# Substitutions in a minibinder against nicotinamide-nucleotide adenylyltransferase

The target is nicotinamide-nucleotide adenylyltransferase from Thermoprotei.

Target sequence: MVGVDDRCMMIARFQPLHYGHFNVIKYCYEKFKEVIIIVGMASQSHTPENPFTAGERIEMIRETIKWAKLPLDKLITVTLPTLEVSRAAVHYVKLYSPPFKYVVTLNPIIQRIFIEEGYHVIQPPIVERGNYRGTVIRKLIANGSDEWKKLVPPPVAEIIERIDGINRIRMLYKEKLPGYYVTV

Starting binder sequence: MKREFTADEVAKILLRLIDEGILTAKELDDAMDEFGLDDVPDRADFAEGMNEYLRENYPEELPK

A model of the two together, with the target as the first chain:
Amino acid sequence: MVGVDDRCMMIARFQPLHYGHFNVIKYCYEKFKEVIIIVGMASQSHTPENPFTAGERIEMIRETIKWAKLPLDKLITVTLPTLEVSRAAVHYVKLYSPPFKYVVTLNPIIQRIFIEEGYHVIQPPIVERGNYRGTVIRKLIANGSDEWKKLVPPPVAEIIERIDGINRIRMLYKEKLPGYYVTV
Amino acid sequence: MKREFTADEVAKILLRLIDEGILTAKELDDAMDEFGLDDVPDRADFAEGMNEYLRENYPEELPK
């Protein structure tokens, strides 16, 4: 049985899961016996910034871990609804998550919040500087490019296609583009 | 000439603005997303982007 001393937590939106997230997941699996992955902003979906549901994002995480041949029995998936970012957020994490000792994150805001609450915060190494960013991926999809498939693990791409996520994102971004409601 | 805050200093300023109700969590999430910083930011990119954001949107809130 794994105790909290061998358990880490990472939190991200996964909109969608990309290789930047996957590199952190791999680091967590290499250093710890159990990994809690918290899907943040879980109540948000079907917006340009948050196109995917929490359920779709949970599936992306599970299928990526399976594809990578990492043990699923070491994974704990948690959702955290849309909450105001504050020191109170740590208390909400404690309510929804099993206990953990280590917070693994590159996000300086998350680092500050958890340091102040007495957690051990670990900054994982940046494996490579690429365009592994949710914003880049979503904009490539919206513009009709297939280059986004290079930025996500194959099972994530398969899920996005299966759920008609390409058209979902295009429609969401058309609402924001000035030309679509100025002229037609 | 212009003041540049470190990543940790920026994080403290942003959290203060949220604590004071000047900035909402949604506004911060949207801003970080616009700068490509939403989940796994490089600290230098975070500092650069959020220094720009704060100077453009909350210049009166910055420490001297």

All structures and binding outcomes here come from computed predictions, not measurements.

1. The first mutant makes R43→Q in helix 3 of the starting binder, where the arginine lies against target P108 and Q123 and hydrogen-bonds to Q111. The predicted effect is positive, and this mutant becomes the template, the best design so far and the base for further substitutions. Glutamine stays against P108 and Q123 and trades the Q111 bond for hydrogen bonds to Q123 and the backbone of target L106. A shorter, neutral amide probably fits these polar groups better.

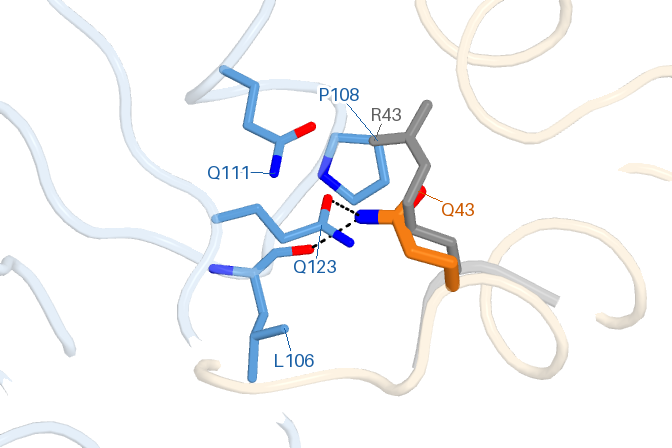
R43→Q beside target L106, P108, Q111 and Q123, with the old side chain gray, the new one orange and target residues blue. In every panel, a dashed line is a polar contact in that particular model; the description keeps to bonds found in a majority of the models.

2. D8→V replaces an aspartate in binder helix 1 that forms a salt bridge with target R112. The substitution is predicted to be harmful, so the template stands. Valine only grazes R112, and the likely cost is the loss of a well-placed carboxylate with little nonpolar contact in return.

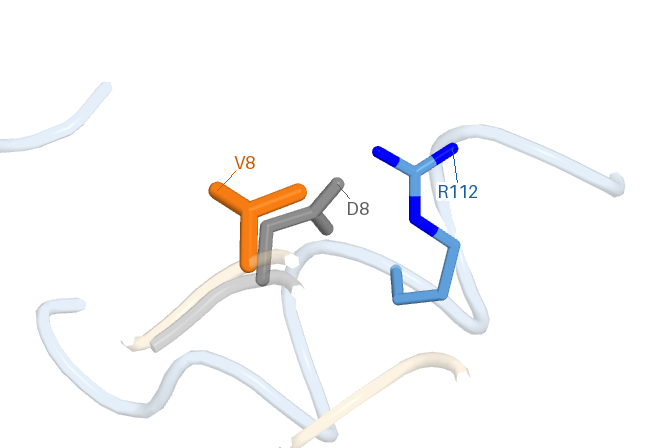
D8→V shown with target R112.

3. L15→R changes a helix 1 leucine that rests against target I109, R112 and I113. Here the predicted effect is strongly negative. The arginine keeps I113, hydrogen-bonds to the backbone of target S86 and pairs with target E116, but leaves I109 and R112. The new polar contacts apparently cannot replace the fit of leucine on this largely nonpolar patch.

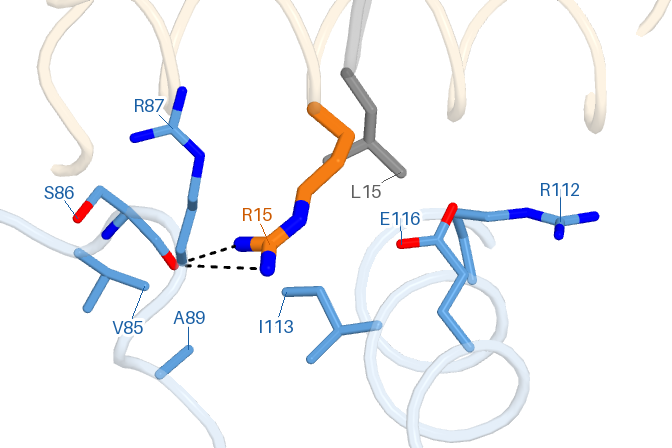
L15→R among target S86, R112, I113 and E116.

4. Q43→D alters the template's glutamine, which touches target P108 and hydrogen-bonds to Q123 and the L106 backbone. This is predicted to be harmful, and Q43 stays. Aspartate retains only a hydrogen bond to Q123. It is shorter and has no side-chain donor, which may explain why it cannot span the same partners.

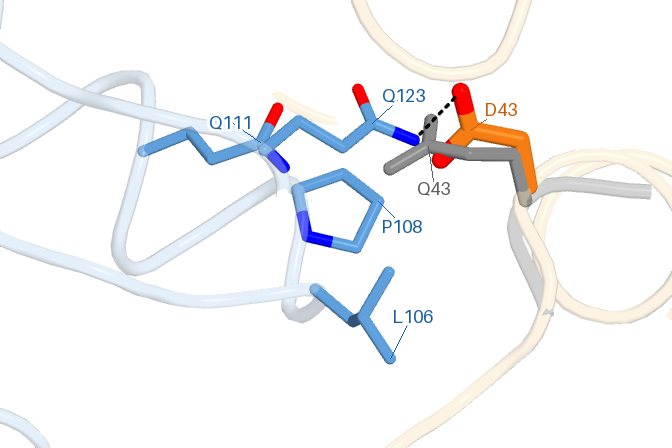
Q43→D with target L106, P108, Q111 and Q123.

5. D39→T falls in the binder loop between helices 2 and 3. The aspartate nestles against target A12, R13 and H21, hydrogen-bonding to H21 and to the backbone of R13 and F14. The mutant has a negative predicted effect. Threonine touches target H18 and H21 but makes none of those hydrogen bonds, suggesting that this site favors a carboxylate to accept them.

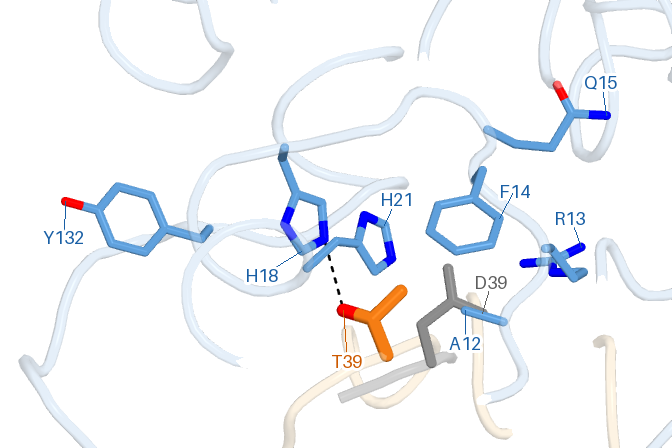
D39→T near target A12, R13, F14, H18 and H21.

6. L15→E puts an acid in place of the leucine that contacts target I109, R112 and I113. The change is predicted to be very harmful. Glutamate forms a salt bridge with R112 and still meets I113, but loses I109 and sits near the like charge of target E116. With either charge faring badly here, lost hydrophobic fit is the likeliest shared cause.

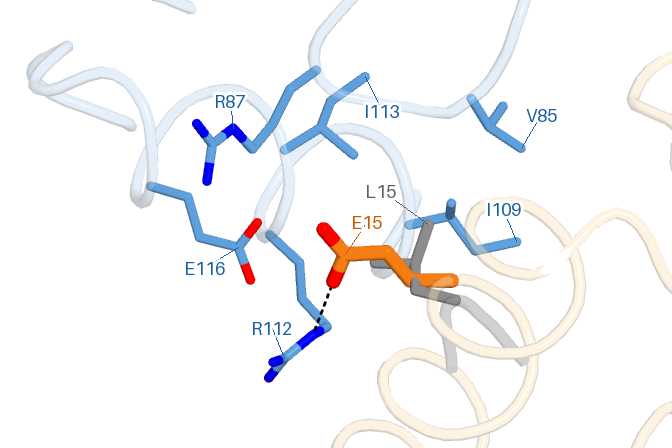
L15→E beside target I109, R112, I113 and E116.

7. Q43→L exchanges the binder amide that lies on target P108 and bonds to L106 and Q123 for a nonpolar side chain of similar size. Its predicted effect is strongly negative. Only the P108 contact survives at this position, and elsewhere binder D38 loses its salt bridge to target R138. The value of glutamine thus seems to lie in hydrogen bonding more than in filling space.

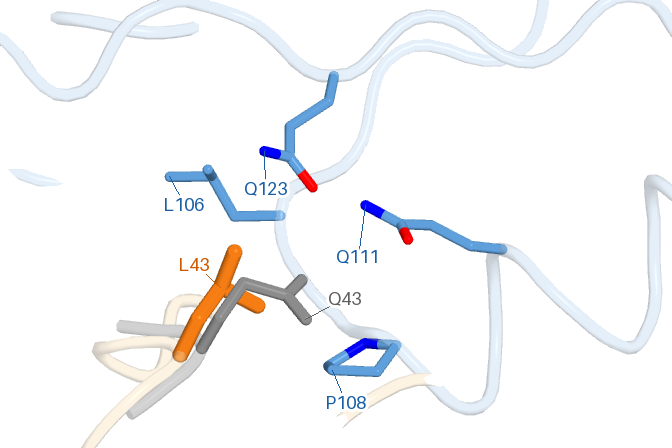
Q43→L shown with target L106, P108, Q111 and Q123.

8. L15→W enlarges the helix 1 side chain seated on target I109, R112 and I113. The substitution is predicted to be very harmful, and leucine is retained. Tryptophan keeps those neighbors, reaches target S86 and R87, and hydrogen-bonds to the I109 backbone. However, binder D33 and D38 lose their salt bridges to target R138. The large ring may shift the whole binder, so that richer local contact comes with a poorer overall fit.

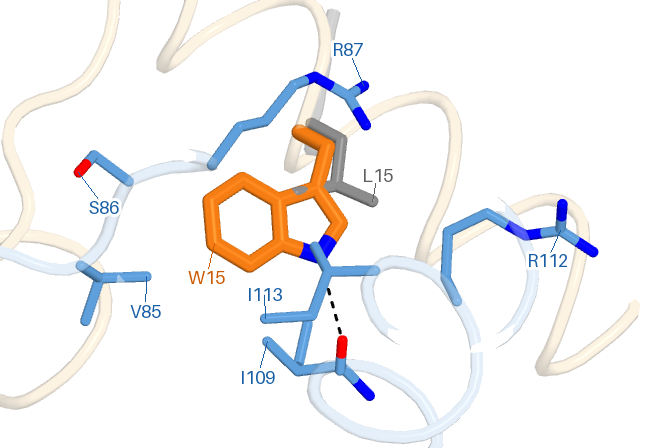
L15→W among target S86, R87, I109, R112 and I113.

9. F46→L trims an aromatic residue in binder helix 3 that covers target P108 and I109. The predicted effect is large and negative. Leucine touches the same residues, so its own contacts do not explain the drop. Nearby, binder Q43 loses its bond to the target L106 backbone and its packing against Q123, so the ring may help hold helix 3 in place.

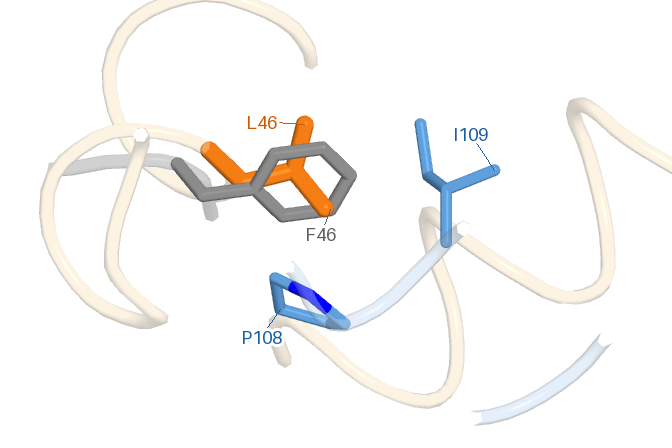
F46→L next to target P108 and I109.

10. L28→Y changes a leucine in binder helix 2 that leans on target V85. This substitution is predicted to be harmful. Tyrosine keeps V85 and reaches target I109, while binder F46 loses contact with I109. The larger side chain plausibly crowds out a more useful neighbor.

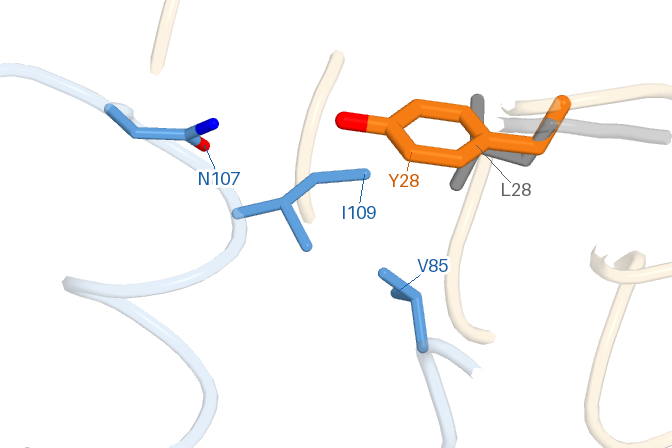
L28→Y with target V85, N107 and I109.

11. D39→A removes the binder loop's carboxylate that sits by target A12 and bonds to H21 and the R13 and F14 backbone. A strongly negative effect is predicted. Alanine makes no consistent contact with the target. That it fares worse than threonine, which at least touches the histidines, supports reading D39 as an anchor.

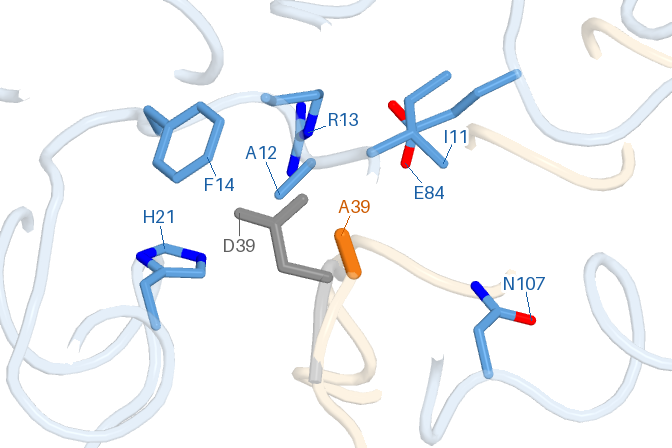
D39→A near target A12, R13, F14 and H21.

12. D8→E lengthens the helix 1 acid paired with target R112 by one methylene. The change is predicted to be harmful, and D8 stays. The salt bridge persists, so charge alone does not account for the result. As with valine at this position, binder L14 loses target I109 and binder V40 loses target G20, hinting that the size and shape of aspartate help seat the binder.

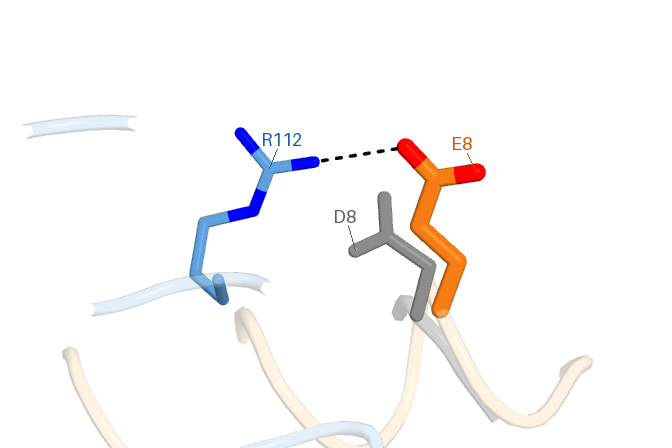
D8→E beside target R112.

13. A25→T alters an alanine in binder helix 2 that only brushes target V85 and S86. It is predicted to be helpful, and the template now carries T25 along with Q43. Threonine rests against target E84, and binder Q43 gains a hydrogen bond to target Q111, although contacts elsewhere with target G20, H21 and I109 are lost. The gain may come from filling unused space at the edge of the interface, or from a small adjustment of the pose.

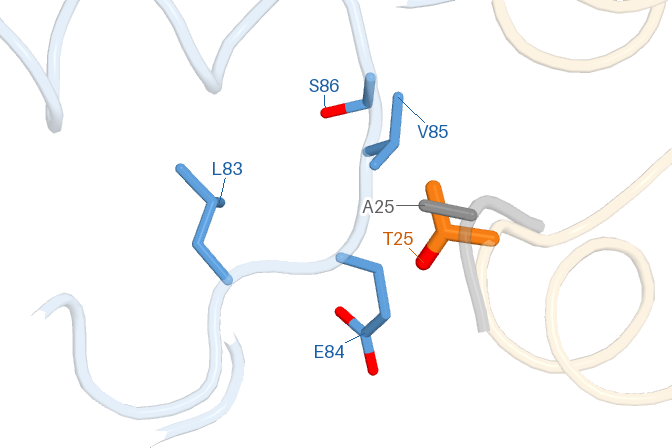
A25→T alongside target L83, E84, V85 and S86.

14. K12→N replaces a helix 1 lysine that lies along target R112, with their positive charges close together. The predicted effect is negative, so K12 is kept. Asparagine removes the like-charge pairing and still touches R112, with no other contact changing. The contacts leave this result unexplained.

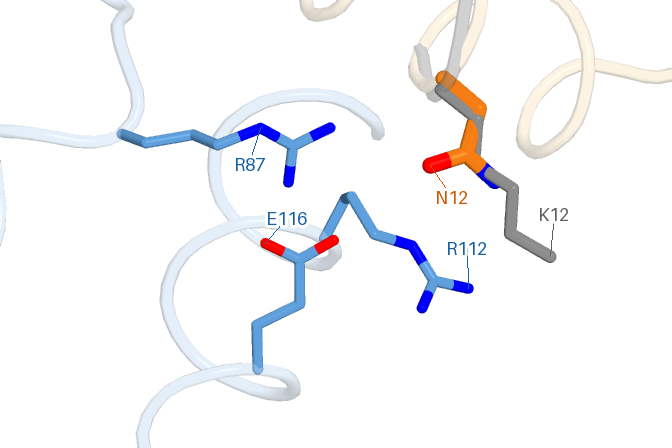
K12→N shown with target R87, R112 and E116.

15. P41→F swaps a binder loop proline, in contact with target N107, for an aromatic residue. The predicted effect is positive, and F41 joins the template. Phenylalanine keeps N107 and extends to target P108. In the same loop, binder D39 settles back against target H21, and binder V40 gains target H18 and G20 while leaving L106. Both the added nonpolar surface and release from proline's backbone constraint could contribute.

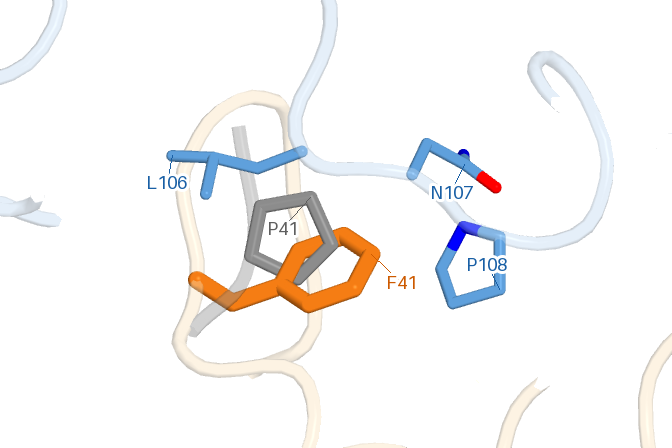
P41→F next to target L106, N107 and P108.

16. F46→R puts a charged side chain where the binder's phenylalanine lies over target P108 and I109. It is predicted to be very harmful, and the template is unchanged. The mutant cannot be placed reliably on the target, so there are no new contacts to interpret. Together with the leucine result, this suggests that the site favors a broad nonpolar ring.

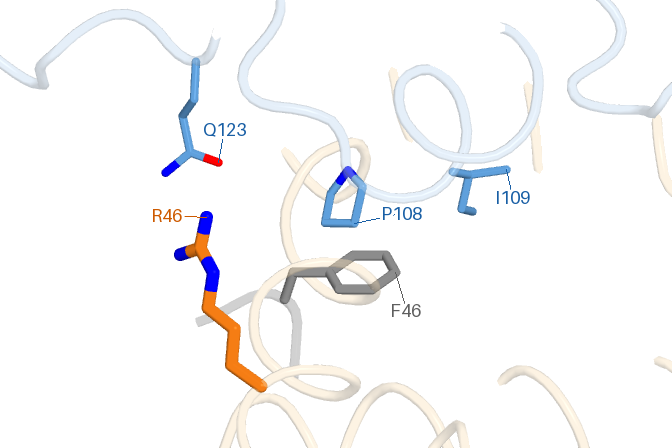
F46→R, overlaid on the template's pose, with target P108, I109 and Q123.

The best design overall is mutant 15, which combines R43→Q, A25→T and P41→F. Its predicted binding is far better than that of the starting design, and its interface is modelled with confidence.

Final binder sequence: MKREFTADEVAKILLRLIDEGILTTKELDDAMDEFGLDDVFDQADFAEGMNEYLRENYPEELPK

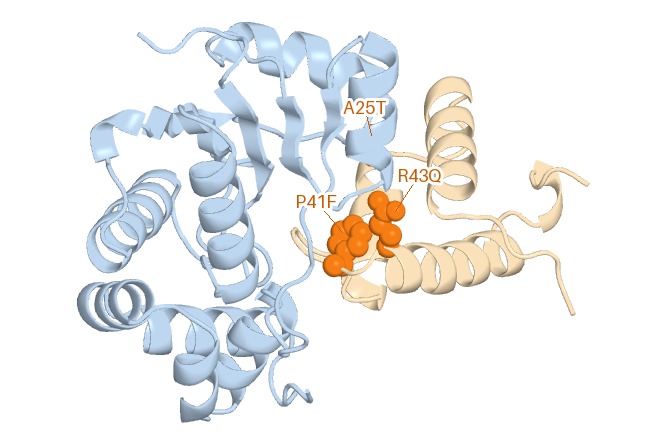
The whole final complex, with the target pale blue, the binder pale orange and the side chains that differ from the start as orange spheres.

The predictions favor a closely fitted hydrophobic core over target P108, I109 and I113, carried by binder L15 and F46 and bordered by A7, A11, L28 and M32. Leucine is preferred at 15 and phenylalanine at 46. Charge at either position, a smaller residue at 46, and aromatic bulk at 15 or 28 are best avoided. Added size is favored instead at binder 41, with phenylalanine against target N107 and P108, and at binder 25, with threonine against target E84.

Around this core, the predictions favor precisely sized polar groups on the binder: aspartate at 39 for target H21 and the R13 and F14 backbone, glutamine at 43 for target L106, Q111 and Q123, and aspartate at 8 for target R112. Binder D19, D33, D38 and D45 also pair with target arginines, though no mutant tests them directly. Lysine is preferred to asparagine at binder 12 despite the nearby positive charge. On this target, neither relieving an apparent repulsion nor adding contacts is enough by itself to improve predicted binding.